# Editing a minibinder against a Streptomyces HU protein

The target is an HU family DNA-binding protein from Streptomyces.

Target sequence: MSRRVRITTRLNTTDLAHALALELGISYGEARTAVRSVFGLISRAAAGGHDTAITNFGTFVSSRTRKRMARNPQNGEQIAVPAHQTVRFRPSPRLAQSVRSGDCKAGIGKLTKGSPPVRQASTQALS

Starting binder: SEDEEVDRLIDRADRMLKDGNASPAELRSMAAALERLAQTVKSPIMQEHLYYVESEIEKKLEKQ

All structures and binding outcomes here are predictions from a modelled interface, not measurements.

## Round 1: Asp7Asn, Ser43Glu, Ile45Arg

The template, meaning the best design so far, begins as the starting binder. Its Asp7 (helix 1) hydrogen-bonds to target His18 and Tyr28, its Ser43 (loop) hydrogen-bonds to target Asp15, and its Ile45 (helix 3) nestles against target Val5, His18 and Ala19.

Grafting these edits onto the template greatly loosens its predicted grip, and no reliable pose emerges. Arginine probably suits the largely nonpolar patch poorly, and Glu43 may repel target Asp15.

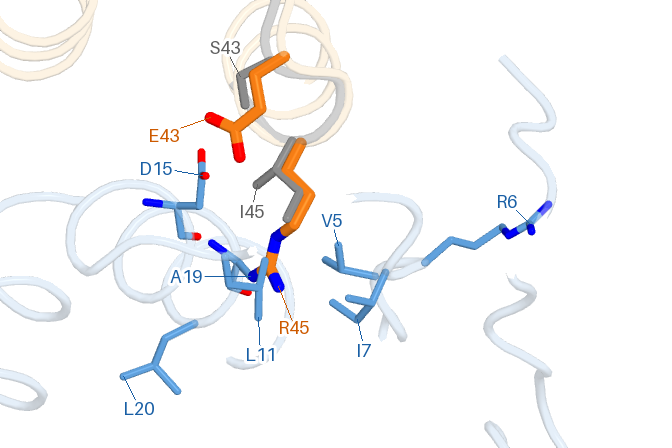
Ile45Arg and Ser43Glu overlaid on the earlier pose near target Val5, Asp15 and Ala19, with old side chains gray, new ones orange and target residues blue. Only one of the repeated predictions is pictured each time, with dashes for its possible hydrogen bonds; the text goes by what most predictions agree on, which may be fewer bonds.

## Round 2: Asp14Asn, Ile45Ala, Glu48Gln

Besides shortening Ile45, this round neutralizes two binder acids. Asp14 (helix 1) touches target Ser27 and hydrogen-bonds to the target's Tyr28 backbone, while Glu48 (helix 3) forms a salt bridge with target Arg3 and leans on target Leu22.

Once these edits are introduced, the design becomes a much weaker predicted binder, with no settled placement. Lost hydrophobic bulk and lost charge could both contribute.

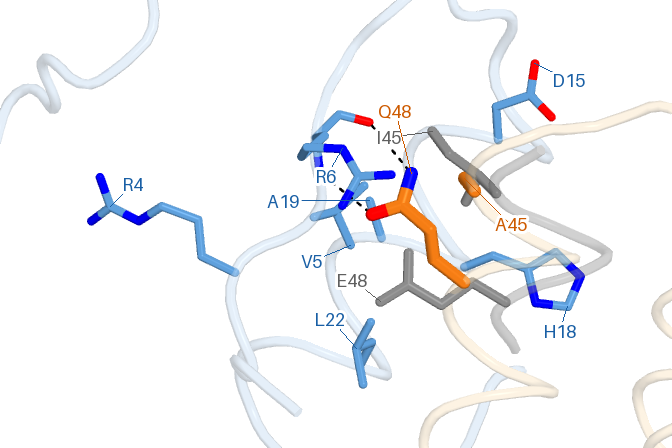
Ile45Ala and Glu48Gln with target Val5, His18, Ala19 and Leu22.

## Round 3: Pro44Phe, Ile45Val

Binder Pro44 starts helix 3 against target Thr9, next to Ile45.

This variant's predicted affinity is far lower than the template's, and its pose is uncertain. Even valine may underfill the space Ile45 occupies, or replacing proline may disturb the start of the helix.

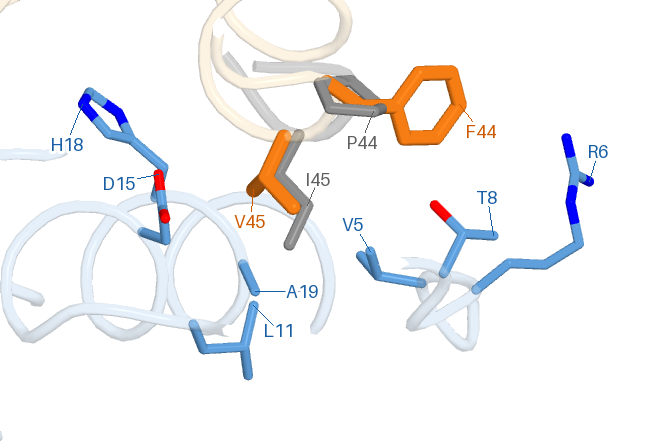
Pro44Phe and Ile45Val with target Val5, Thr8, His18 and Ala19.

## Round 4: Ser43Val

This edit removes the binder hydroxyl that bonds to target Asp15.

With the template as the baseline, Ser43Val keeps predicted affinity about level and is not adopted. Valine only grazes Asp15, so that hydrogen bond appears dispensable.

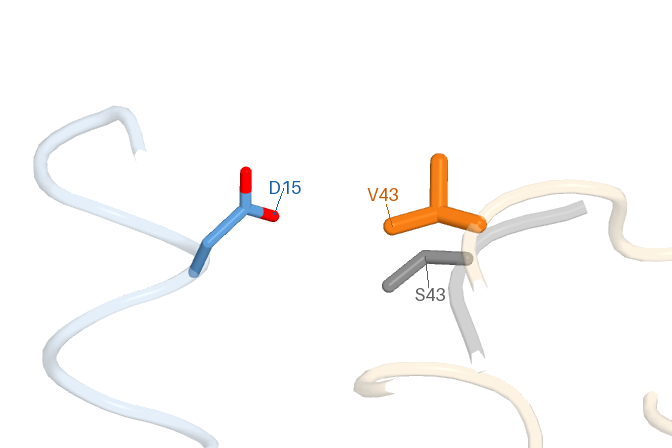
Ser43Val beside target Asp15.

## Round 5: Pro44Leu, Tyr52Glu

Binder Pro44 meets target Thr9, while Tyr52, farther along helix 3, lies against target Arg3 and Leu22.

Adding this pair to the template loosens its modelled grip and leaves no dependable pose. Glutamate could in principle pair with Arg3, but it probably cannot replace an aromatic ring against Leu22. The proline edit may also cost something.

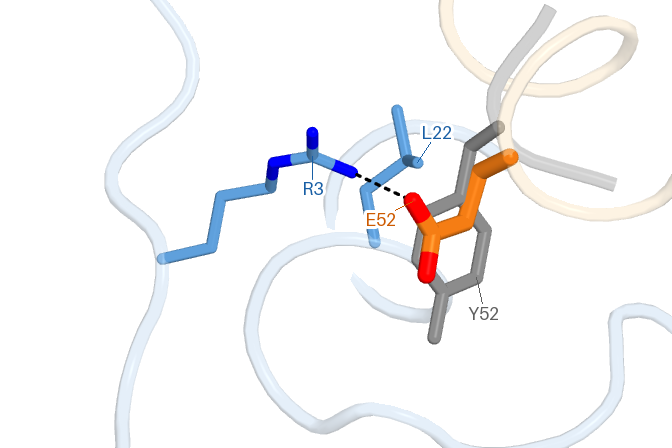
Tyr52Glu with target Arg3 and Leu22.

## Round 6: Asp3Glu, Ile10Gln, Asp11Pro

On binder helix 1, Asp3 brushes target Asn12 and Thr14, Ile10 rests on target Tyr28, and Asp11 forms a salt bridge with target Arg32.

Once all three change, predicted binding becomes far weaker, and the binder cannot be placed reliably. Proline is a natural suspect because it breaks backbone hydrogen bonding within a helix, though the edits cannot be separated here.

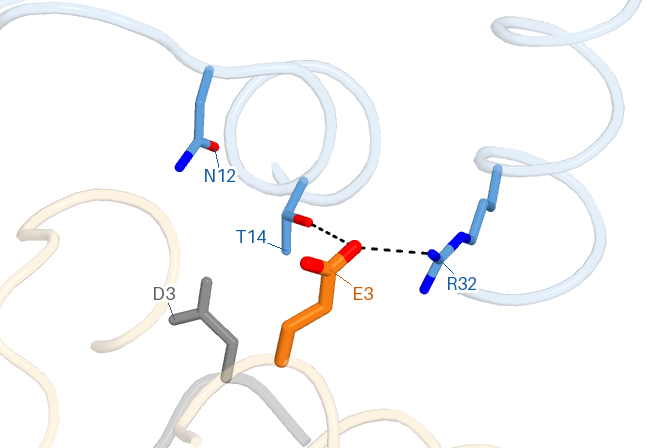
Asp3Glu with target Asn12, Thr14 and Arg32.

## Round 7: Val6Ser, Glu48Gln

Binder Val6, on helix 1, only just reaches target His18, and Glu48 engages target Arg3 and Leu22.

The variant has lower computed affinity than the template. Ser6 makes no lasting contact, and Gln48 keeps Leu22 but loses the salt bridge. That loss may explain the drop, although serine could also weaken helix 1.

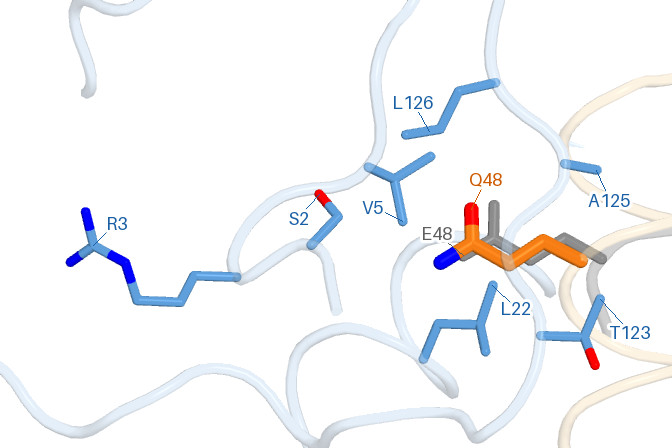
Glu48Gln with target Arg3, Val5 and Leu22.

## Round 8: Ser43Asp, His49Tyr

Binder Ser43 bonds to target Asp15. His49, on helix 3, hydrogen-bonds to target His18 and fits against that residue, Leu22 and Tyr28.

Relative to the template, these edits sharply lower predicted affinity, with no convincing pose. Tyrosine may be too large for the histidine's slot, and Asp43 would face a like charge.

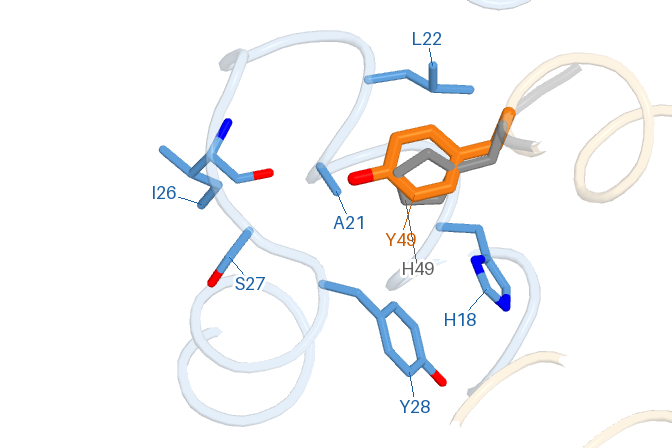
His49Tyr overlaid on the earlier pose among target His18, Leu22 and Tyr28.

## Round 9: Ser29Ala

Binder Ser29 sits on helix 2 and has no persistent contact with the target.

Grafting Ser29Ala onto the template leaves its predicted grip essentially unchanged, so the edit is dropped. Alanine does not engage the target either, which likely explains why.

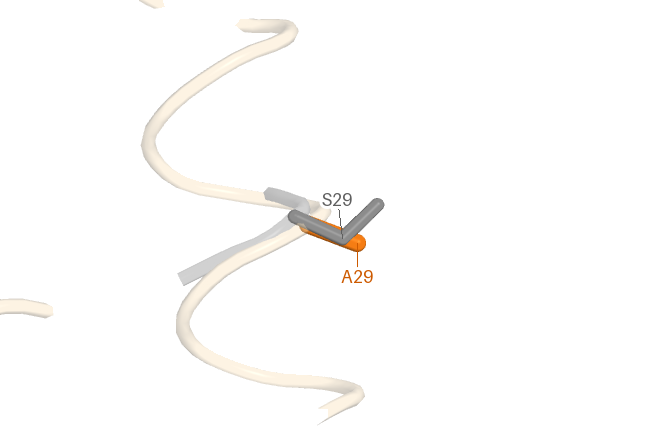
Ser29Ala, with no target residue near enough to draw.

## Round 10: Ile45Phe, Tyr52Asp

Binder Ile45 covers target Val5, His18 and Ala19, and Tyr52 covers target Arg3 and Leu22.

With both edits in, the design becomes a far weaker binder in the model, and its placement is unresolved. Phenylalanine may crowd the first patch, while aspartate offers little nonpolar surface to the second.

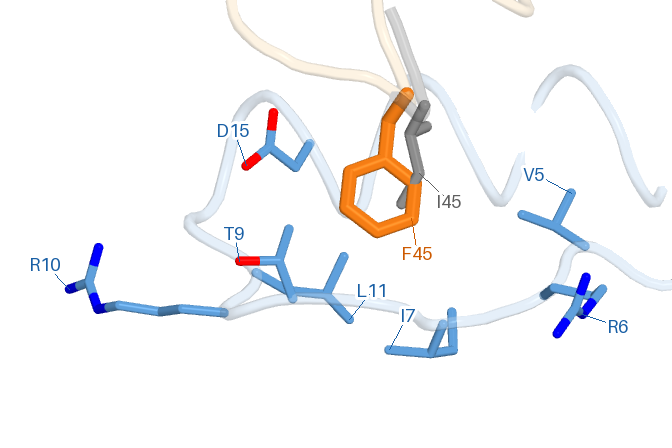
Ile45Phe with target Val5, Ile7, Leu11 and Asp15.

## Round 11: Asp3Glu, Glu54Lys

Binder Asp3 skims target Asn12 and Thr14, while Glu54, on helix 3, has no regular target partner.

This variant's predicted affinity is higher, and it becomes the template. Glu3 hydrogen-bonds to Asn12 and presses against Thr14, suggesting that the extra methylene supplies the missing reach. Lys54 makes no stable contact, but could help through overall charge or helix stability.

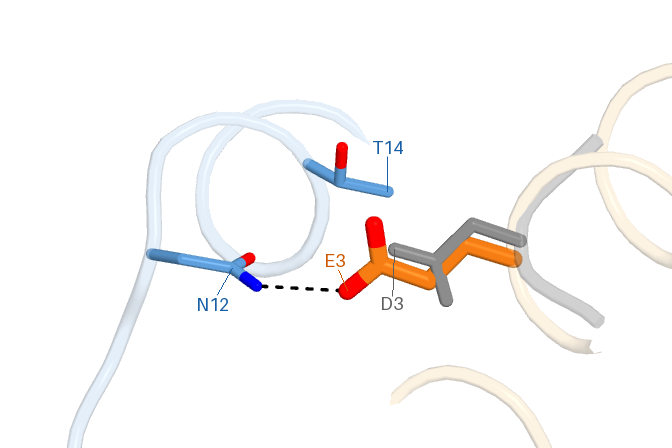
Asp3Glu beside target Asn12 and Thr14.

## Round 12: His49Leu

The template's His49 hydrogen-bonds to target His18 and touches target Leu22 and Tyr28.

Against that baseline, His49Leu alone greatly lowers predicted affinity and leaves no trustworthy pose. Hydrophobic bulk seems insufficient here. Together with the tyrosine variant, this suggests the site depends on histidine's particular shape and hydrogen bonding.

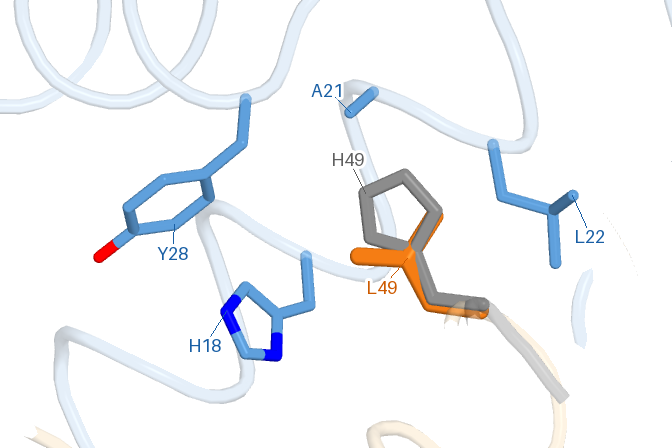
His49Leu among target His18, Ala21, Leu22 and Tyr28.

## Round 13: Glu3Asp, Pro44Lys, Glu48Gly

Binder Glu3 holds target Asn12 and Thr14, Pro44 now only brushes target Thr8 and Thr9, and Glu48 meets target Arg3 and Leu22.

Putting these edits on the template greatly loosens its computed grip. Asp3 loses the hydrogen bond, Lys44 finds no partner, and Gly48 loses the salt bridge and scarcely reaches Leu22. Binder Met46 gains contact with target Thr14, apparently too little to compensate. Glycine may also destabilize helix 3.

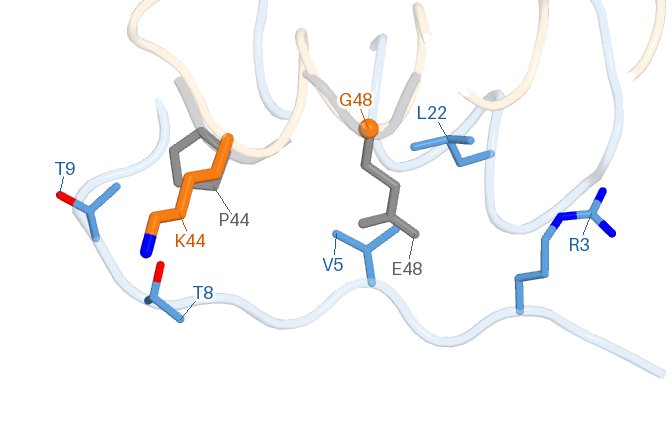
Glu48Gly and Pro44Lys with target Arg3, Thr8, Thr9 and Leu22.

## Round 14: Glu3Gln, Ile45His, Glu48Gln

The binder glutamates facing target Asn12 and Arg3 become amides, and Ile45, against target Val5, His18 and Ala19, becomes a polar ring.

Once these edits are made, expected binding is much weaker, with no clear pose. Histidine plausibly mismatches the nonpolar patch, and the missing charges may add to the cost.

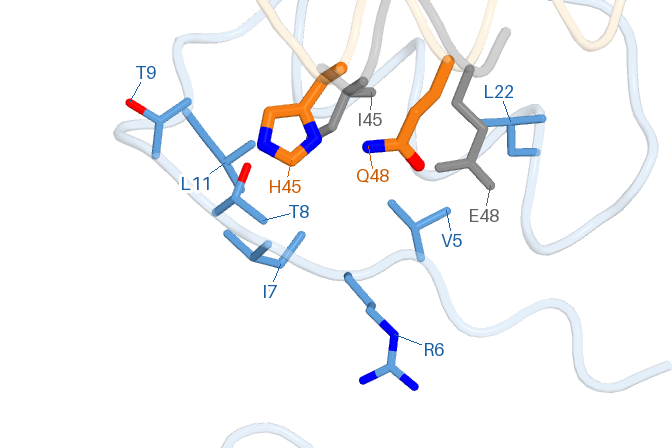
Ile45His and Glu48Gln with target Val5, Leu11 and Leu22.

## Round 15: Asp7Glu

Binder Asp7 hydrogen-bonds to target His18 and Tyr28 and lies against the latter.

The Asp7Glu variant has higher predicted affinity than the template and replaces it. Glu7 stays against Tyr28 but trades the hydrogen bonds for a salt bridge with target Arg32. The charge is unchanged, so longer reach is the likely benefit.

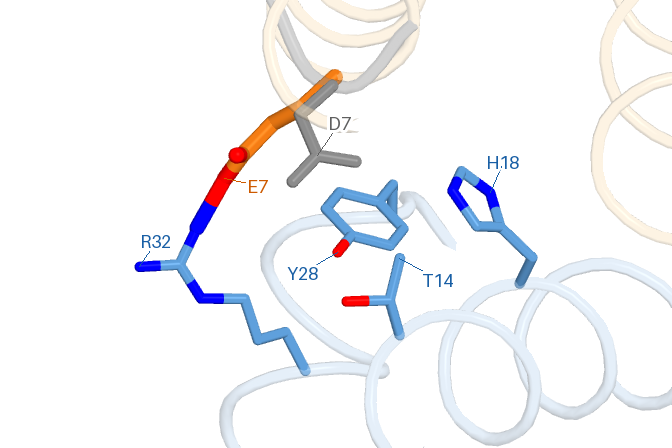
Asp7Glu with target His18, Tyr28 and Arg32.

## Round 16: Glu7Phe, Ile45Asn, Tyr52Trp

Binder Glu7 engages target Tyr28 and Arg32, Ile45 sits on the patch around target Val5, and Tyr52 meets target Arg3 and Leu22.

With the template as the baseline, this trio lowers modelled affinity steeply, and the pose is undetermined. Phenylalanine cannot form the salt bridge, asparagine is polar and tryptophan is bulkier, so any of them might be responsible.

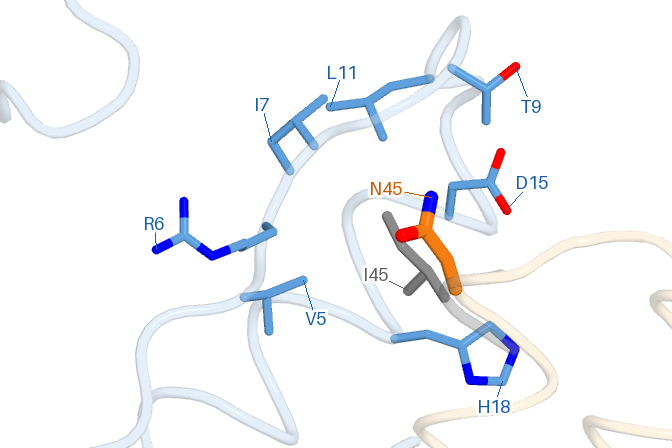
Ile45Asn overlaid on the earlier pose near target Val5, Leu11, Asp15 and His18.

## Round 17: Asp11Met, Ser43Asn, Met46Phe

By now binder Asp11 only grazes target Tyr28 and Gly29. Ser43 bonds to target Asp15, and Met46, on helix 3, rests on target His18.

Grafting these edits onto the template improves its predicted grip, and all three are carried forward. Met11 lies against target Tyr28 and Arg32, Asn43 preserves the Asp15 bond, and Phe46 spans target Thr14 and His18. Binder Glu3 also gains a hydrogen bond to Thr14. Fuller nonpolar packing is a plausible cause, though no single edit can take the credit.

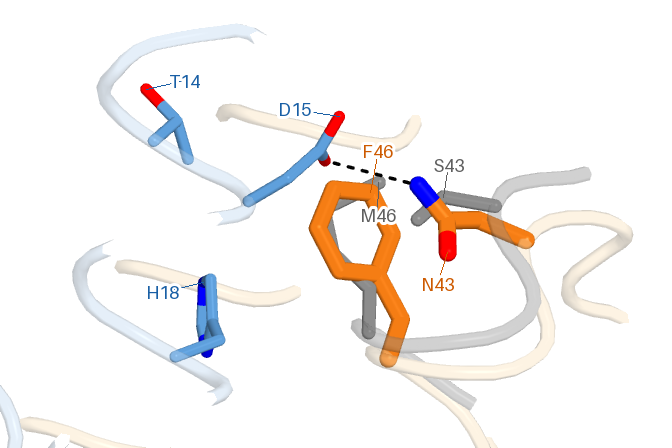
Met46Phe and Ser43Asn with target Thr14, Asp15 and His18.

## Round 18: Gln39Arg, Lys42Thr

Neither binder Gln39 (helix 2) nor Lys42 (loop) consistently touches the target.

Once both are edited, the binder is predicted to be neither appreciably tighter nor weaker, and the template stays. The new side chains also lack lasting contacts, which probably explains the result.

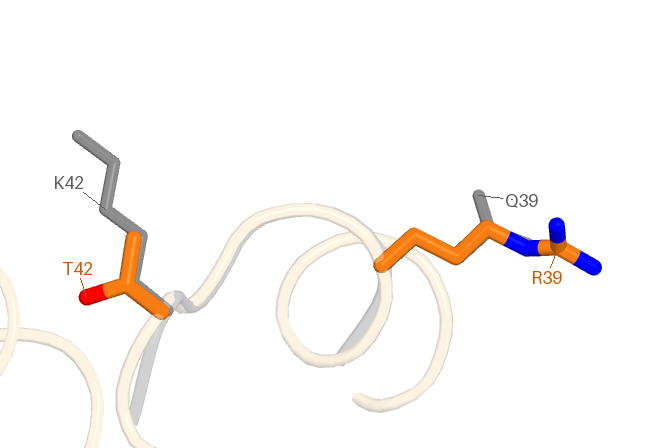
Gln39Arg and Lys42Thr, with no target residue close enough to show.

## Round 19: Ala22Ser, Pro24Ala, Lys59Arg

Binder Ala22 (loop), Pro24 (helix 2) and Lys59 (helix 3) all lie outside the interface.

This variant's computed affinity is similar to the template's, and it is not kept. The replacements remain outside the interface and seem simply to be tolerated.

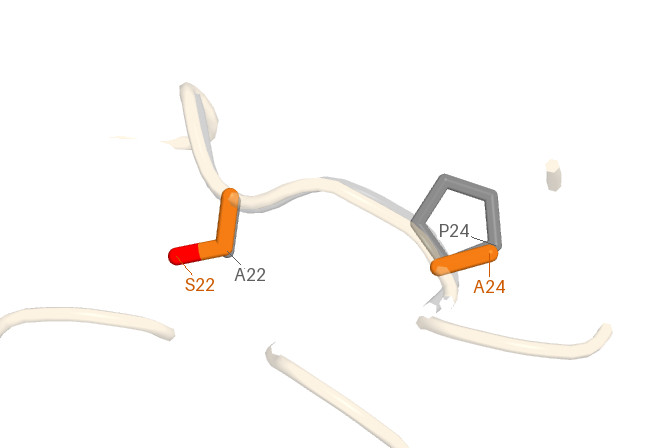
Ala22Ser and Pro24Ala, with no target residue within drawing range.

## The best design

The round 17 template is the best overall, with far better predicted binding than the start and a confidently modelled interface. It carries Asp3Glu, Asp7Glu, Asp11Met, Ser43Asn, Met46Phe and Glu54Lys.

Final binder: SEEEEVERLIMRADRMLKDGNASPAELRSMAAALERLAQTVKNPIFQEHLYYVKSEIEKKLEKQ

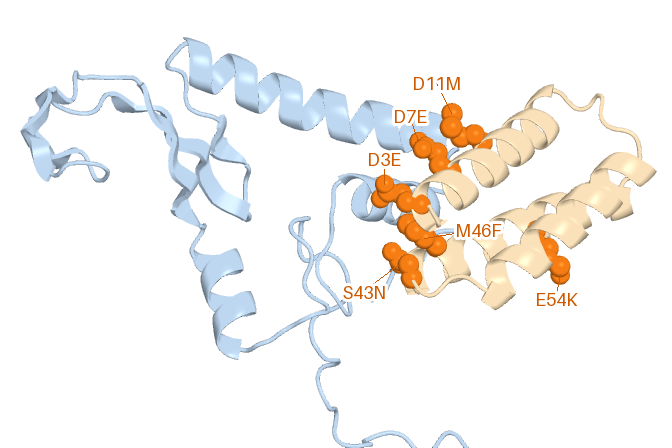
The final complex, with the target pale blue, the binder pale orange and side chains that differ from the start as orange spheres.

## What this target wants

On binder helix 1, the predictions favor side chains with reach. Glu3 hydrogen-bonds to target Asn12 and Thr14. Glu7 pairs with target Arg32 and, in the final model, hydrogen-bonds to target Tyr28, while Met11 lays a nonpolar chain against both. Binder Asp14 keeps its bond to the target's Tyr28 backbone.

On binder helix 3, they favor histidine at 49, bonded to target His18, and branched, hydrophobic isoleucine at 45, against target Val5, His18 and Ala19. Every variant replacing Ile45 fares far worse, though each carries other edits. Around these sit aromatic Phe46, over target Thr14 and His18, and Tyr52, over target Arg3 and Leu22. Binder Glu48 also looks worth keeping, although the final model shows only its Leu22 contact and no salt bridge.

The predictions argue against replacing binder His49 or Ile45. Less certainly, since the edits come in groups, they disfavor acids at binder positions 43 and 52, replacing Pro44, and proline or glycine in mid-helix. Position 43 accepts neutral serine, valine or asparagine, and rounds that edit only positions outside the interface leave predicted binding about the same.